# Exploring a minibinder against a Cyanovirin-N domain-containing protein

The target is a Cyanovirin-N domain-containing protein from Hypocreales.

Target sequence: MAIRTAVILSLIGSTFAQISRSCVDIALDSATNVLSAKCTPADHSAAVPTSLDLNLCIGYDGTQLTATRPGNFGTSCSGCSLYTGPDPWYSTEVYWISCTCTGQSAASTINLEVASAHQYITNNNGKLTC

Starting binder: MTLLERVKELLPALYDRVIDLAANGTEDEFRAELYSMAQKVHSSGEFTREEIVEIGEEFKEIRREALAQ

Modelled complex:
């Protein structure tokens, strides 16, 4: 029952790779911009701790946060917080960050899980990756 | 004022581009631009969670209608 759902997700691959679906205790350290979580490996064994420096994944182009590897957004942005909000295509809740970035009075945000219609920050066999 | 009218007032150039791609773009082009628009909509702080969902559904409906032509 749960195993059959996990098998279906494993066969598709991309749905289980979503961190909002396969990870728990997802948190952002705003001082370091390190994302941490406990993510379930592909074999569905117990979730394991993993972390990812978001500077490896996210950039800032002077007007918006971007999916750029490496992006080094932390040189231009600070005060980041993690939140959940709808994905624009699937309408499911996914993880976003909101930061204060140079040259902007409003918040700068980015969807962590999907960029340009492709999965971005994912759970790759228990490891957060971009 | 409708939700999409509010989006157009806030982000007129991006709105026009999403509308154009809804009618004339590939699925990937439309989807990518919708993600770009959603990023700006989230950043604005002008919409509730429920309104953001509805904005996405309305643009996708516009594409479905355009493709049915």

The structures and binding outcomes here are all predictions, with no experimental measurements behind them.

## 1. What's the verdict on A32R+K60T?

Unfavourable: predicted binding is much weaker than for the starting design. Originally, binder Ala32 rests against target Ser116, while binder Lys60 lies against target Trp89 and hydrogen-bonds to its backbone. Threonine may be too short to do the same, but the variant cannot be placed reliably, and either mutation could be responsible.

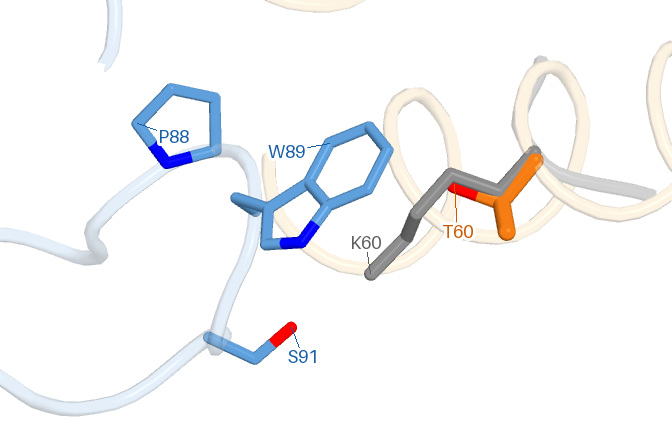
K60T overlaid on the earlier pose, with the old side chain gray, the new one orange, and target Pro88, Trp89 and Ser91 blue. Only one of the repeated predictions is pictured each time, with dashes for its possible hydrogen bonds; the text counts only contacts that most of the models share.

## 2. Does A38Y+K60R weaken or strengthen binding?

It weakens predicted binding sharply, leaving no convincing docked arrangement. Binder Ala38, on helix 3, sits against target Pro88, where a tyrosine ring may not fit. Arginine keeps the charge at binder position 60 but could also contribute.

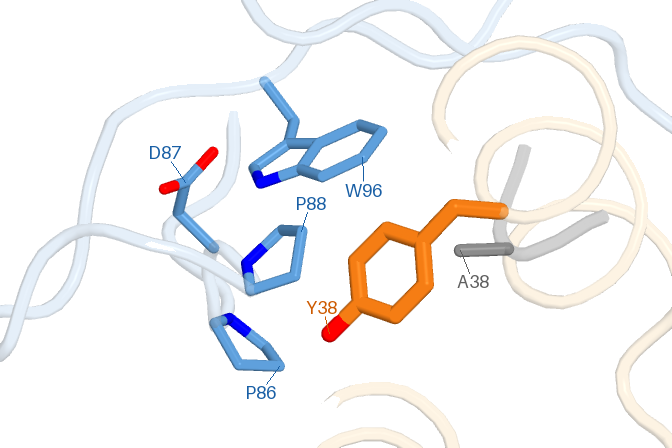
A38Y beside target Pro86, Asp87, Pro88 and Trp96.

## 3. If we introduce A38F+Q39F, does binding go down?

Yes, predicted binding drops steeply. Binder Phe38 still meets target Pro88, and binder Phe39 touches target Trp96, Ile110 and Asn111. However, the hydrogen bonds from the binder's Gln39 side chain to the target backbone at Leu65 and Thr109 disappear. Added hydrophobic contact apparently cannot compensate.

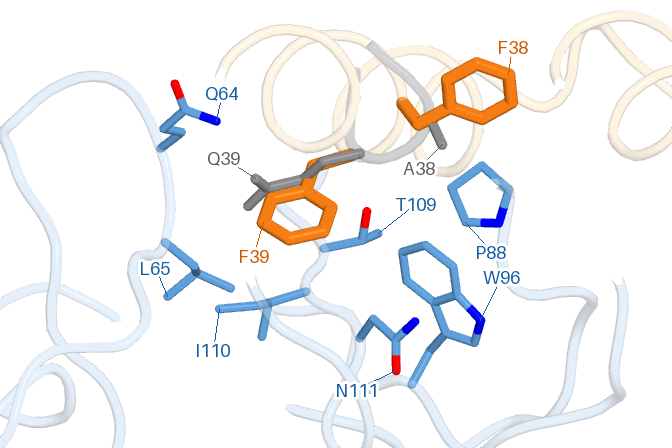
A38F+Q39F with target Leu65, Pro88, Trp96, Thr109 and Ile110.

## 4. Is complex formation favoured or disfavoured by F30Y+R31H?

Strongly disfavoured, in the prediction. Binder Tyr30 loses the contact phenylalanine makes with target Trp89. Binder His31 still touches target Trp89 and Ala117, but lacks arginine's hydrogen bond to the latter's backbone. Binder Glu27 also lets go of that tryptophan, suggesting a looser fit around this loop.

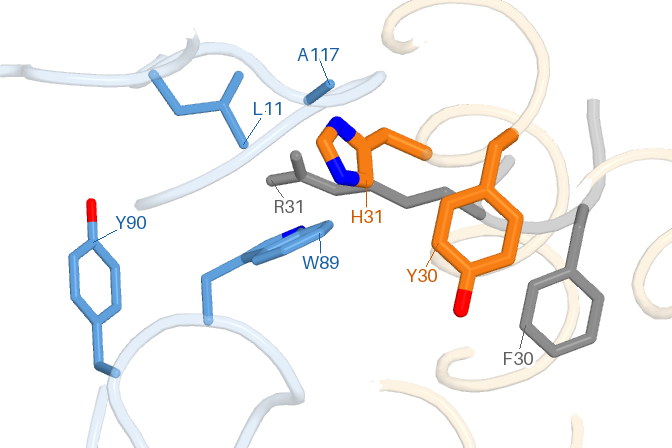
F30Y+R31H near target Trp89, Tyr90 and Ala117.

## 5. What's the binding verdict on A32Q+R49E?

Unfavourable, with far weaker computed binding and no dependable placement. Binder Arg49, on helix 4, forms a salt bridge with target Glu93, so glutamate could turn attraction into repulsion. Enlarging binder Ala32 beside target Ser116 may hurt too.

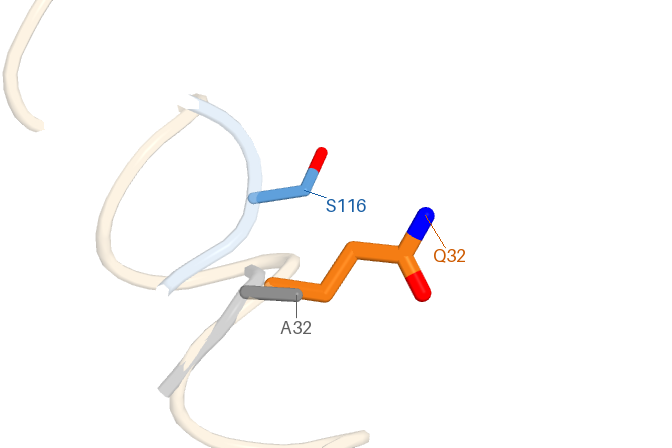
A32Q overlaid on the earlier pose, beside target Ser116.

## 6. With R31E+K60R, should we expect the binder to improve?

No, expect a large decline. Binder Arg31 and Lys60 both lean on target Trp89 and hydrogen-bond to the target backbone. Changing both may unsettle that grip, though the modelled complex is too uncertain to show how.

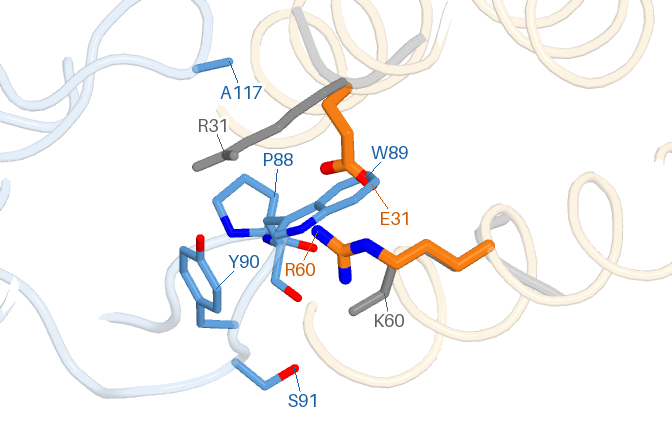
R31E+K60R overlaid on the earlier pose, around target Trp89 and Ala117.

## 7. What's the verdict on Q39N?

Unfavourable, with weaker predicted binding. Binder Asn39 keeps its backbone hydrogen bond to target Thr109, but loses glutamine's side-chain bonds to the target backbone and its contact with target Ile110. The amide is the same and the chain one carbon shorter, so reach seems to matter.

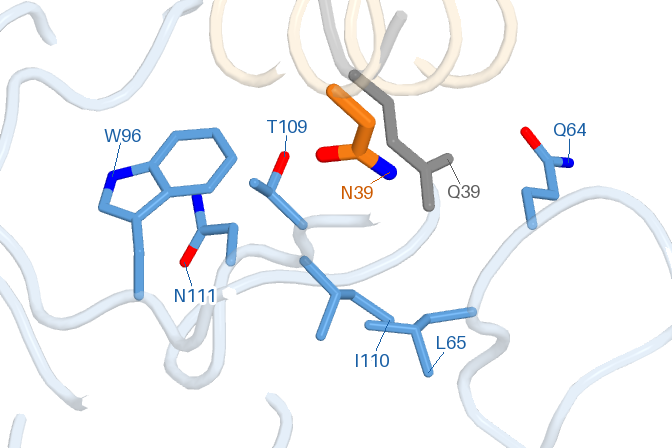
Q39N with target Leu65, Thr109 and Ile110.

## 8. Does G56L weaken or strengthen binding?

It weakens modelled binding. Binder Gly56 only grazes target Pro88, whereas leucine settles against it. Meanwhile, binder Leu34 loses that proline and binder Gln39 loses part of its hold on target Thr109 and Ile110. Filling this gap may push helix 3 out of place.

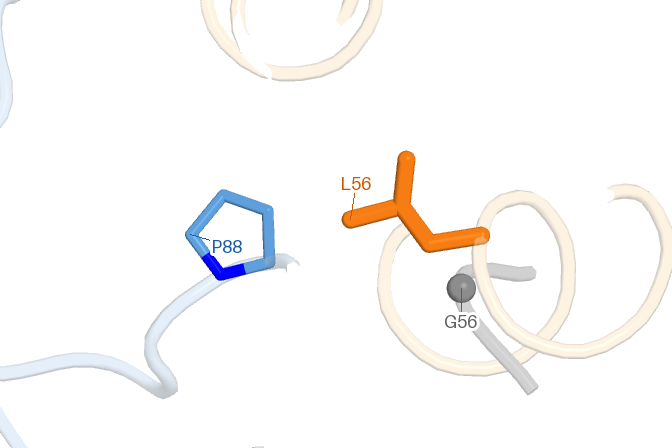
G56L next to target Pro88.

## 9. If we introduce Y35F, does binding go down?

Yes, predicted binding falls a long way. Binder Tyr35 nestles among target Pro88, Trp89, Val114 and Ala117 and hydrogen-bonds to target Asp87. Removing just its hydroxyl leaves no trustworthy bound structure, which suggests that this bond is an anchor.

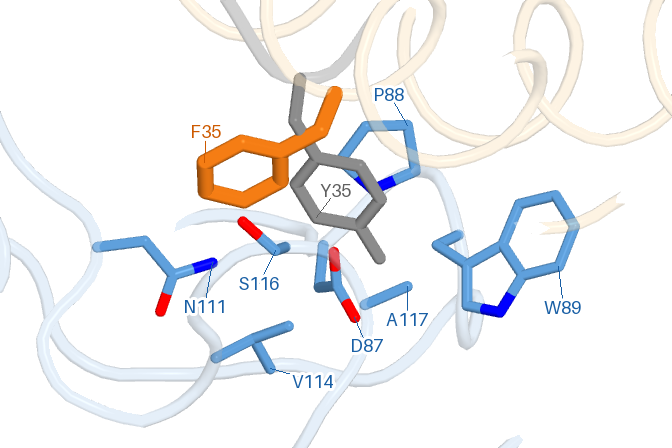
Y35F among target Asp87, Pro88, Trp89, Val114 and Ala117.

## 10. Is complex formation favoured or disfavoured by Q39Y+K60M?

Heavily disfavoured, as computed, with no clear binding position. The mutations remove the binder's Gln39 amide and Lys60 amine, which both hydrogen-bond to the target backbone. Either loss could explain the result.

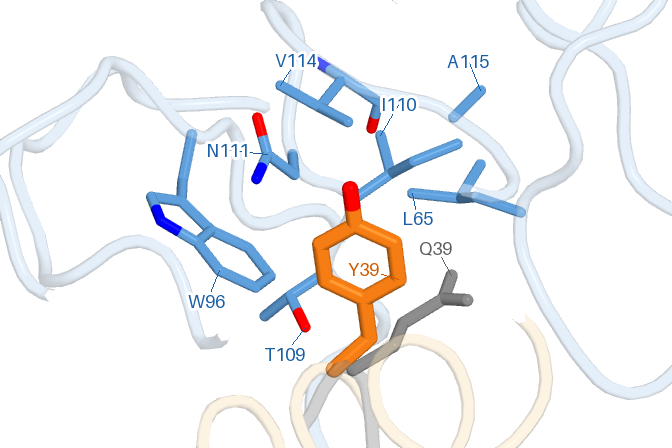
Q39Y overlaid on the earlier pose, near target Leu65, Trp96 and Thr109.

## 11. What's the binding verdict on R31V?

Favourable: predicted binding is much stronger. Binder Val31 gives up arginine's hydrogen bond to target Ala117, but still touches target Trp89 and Ala117 and adds Ser116. Binder Tyr35 also reaches that serine, and binder Ser36 replaces Lys40 in hydrogen-bonding to target Gln64. A compact, nonpolar side chain probably lets helix 3 sit more snugly. This becomes the best design so far, and the next variants build on it.

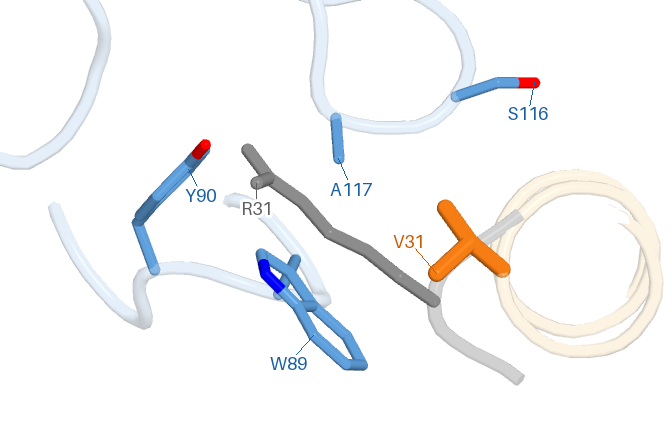
R31V with target Trp89, Tyr90, Ser116 and Ala117.

## 12. With A38M, should we expect the binder to improve?

No, expect a steep decline. Like alanine, binder Met38 touches target Pro88, but binder Leu34 loses that contact. Binder Glu27 and Val31 also part from target Trp89 and Ala117, respectively. Even flexible bulk here seems to wedge the surfaces apart.

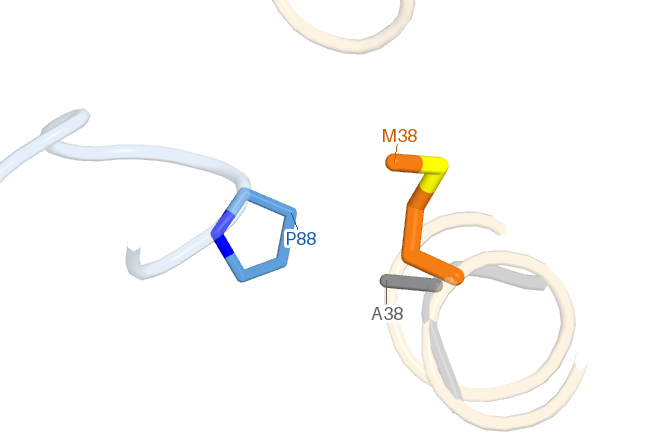
A38M next to target Pro88.

## 13. What's the verdict on A13E+Q39R?

Unfavourable: computed binding is far weaker, and the placement is uncertain. Binder Ala13, on helix 2, has no consistent contact with the target. That makes the loss of binder Gln39 the likelier cause, although this pair cannot prove it.

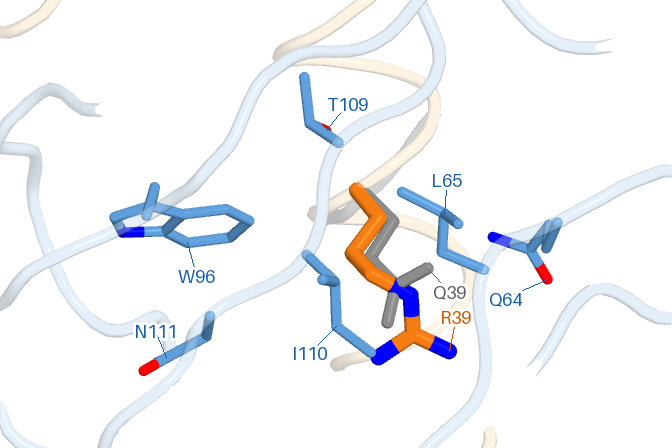
Q39R overlaid on the earlier pose, near target Leu65, Thr109 and Ile110.

## 14. Does V31A+R49K weaken or strengthen binding?

It strengthens predicted binding. Binder Ala31 keeps target Trp89 and Ser116 but releases Ala117. Binder Lys49 preserves arginine's salt bridge to target Glu93 and hydrogen bond to the target's Thr84 backbone, while its packing shifts from Glu93 to Pro86. Either smaller side chain may improve the fit. Both mutations carry forward in the new best design so far.

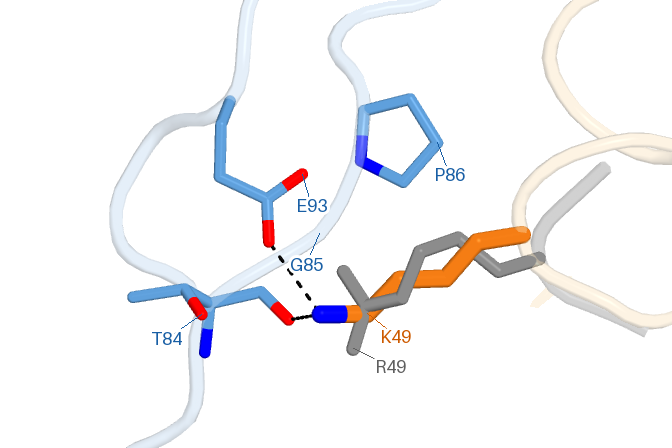
R49K with target Thr84, Gly85, Pro86 and Glu93.

## 15. If we introduce L34F+Q39W, does binding go down?

Yes, modelled binding drops sharply, with no reliable complex to inspect. Binder Leu34 fits against target Pro88 and Trp89, and binder Gln39 bridges target Leu65 and Thr109. Aromatic rings may crowd either site, and tryptophan cannot copy the amide's bonding.

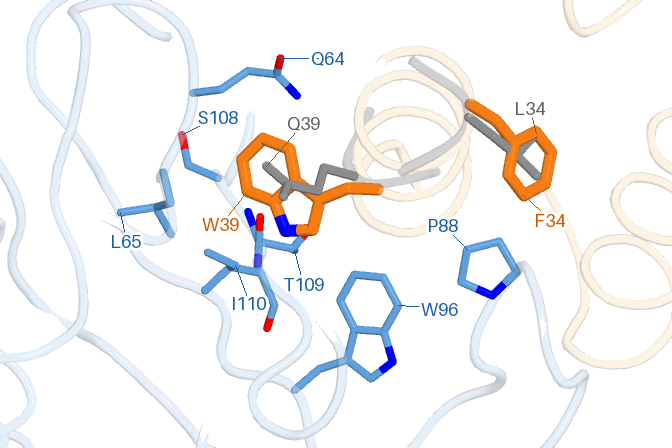
L34F+Q39W overlaid on the earlier pose, near target Leu65, Pro88 and Thr109.

## 16. Is complex formation favoured or disfavoured by S43N?

Strongly disfavoured, by prediction. Binder Ser43 hydrogen-bonds to target Thr109 and to the target backbone at Ala107 and Thr109. Asparagine is also polar, yet the variant finds no settled position. This network probably depends on serine's small size and hydroxyl geometry.

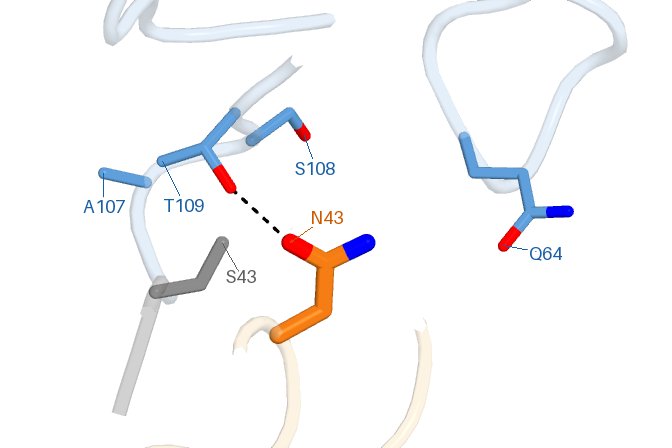
S43N beside target Gln64, Ala107, Ser108 and Thr109.

## 17. What's the binding verdict on A38L?

Unfavourable, with much weaker expected binding and no credible docking. Leucine joins tyrosine, phenylalanine and methionine in faring poorly at binder position 38. Since leucine and methionine are each tested alone, limited room against target Pro88 is a plausible explanation.

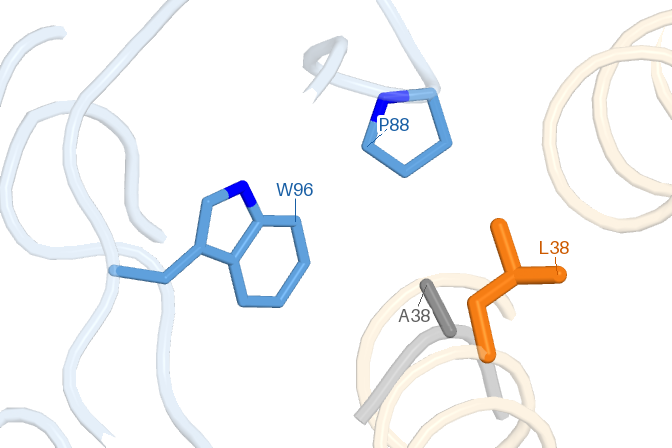
A38L near target Pro88 and Trp96.

## 18. With A32L+S36E, should we expect the binder to improve?

No, expect a large decline. Binder Ala32 now only brushes target Ser116, while binder Ser36 hydrogen-bonds to target Gln64 through both backbone and side chain. Larger residues may obstruct this approach, but their contacts cannot be established.

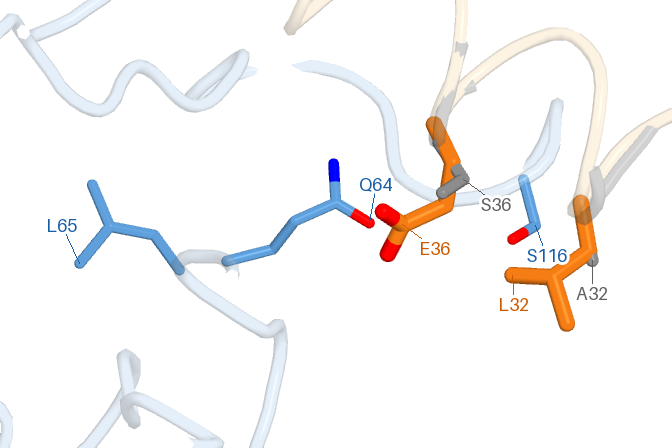
A32L+S36E overlaid on the earlier pose, near target Gln64, Leu65 and Ser116.

## What this target wants from a binder

The best design overall is variant 14. It differs from the start by R31A+R49K and is predicted to bind far better.

Final binder: MTLLERVKELLPALYDRVIDLAANGTEDEFAAELYSMAQKVHSSGEFTKEEIVEIGEEFKEIRREALAQ

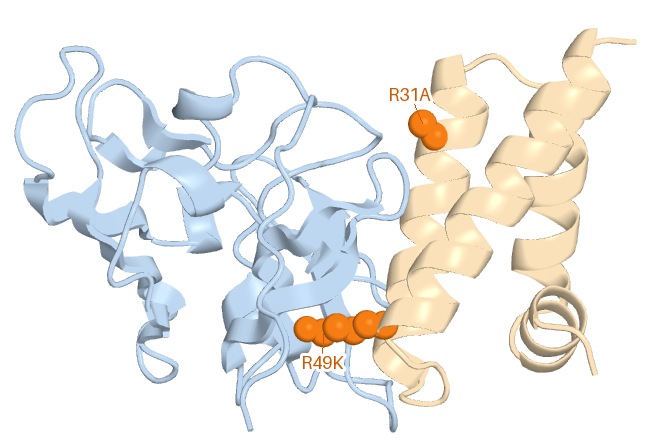
The final complex, with the target pale blue, the binder pale orange and the side chains changed by R31A+R49K as orange spheres.

The predictions favour a close fit between binder helix 3 and the target's Pro88–Trp89 loop. On the binder, that means hydrophobic Phe30 and Leu34, a small nonpolar residue at 31, and alanine at 38. They also favour precise polar contacts: binder Tyr35 to target Asp87, binder Gln39 to the target backbone at Leu65 and Thr109, and binder Ser43 to target Ala107 and Thr109. Binder Ser36 and His42 add hydrogen bonds to target Gln64 and Tyr83, respectively.

On helix 4, the favoured design places positive Lys49 by target Glu93, binder Ile52 and Val53 against target Pro86, and binder Lys60 against target Trp89.

The predictions argue against adding bulk at binder positions 38, 43 or 56, shortening Gln39, or removing the Tyr35 hydroxyl. Enlarging binder Ala32, reversing the charge at 49 and replacing Lys60 also look risky, though that evidence comes only from paired mutations.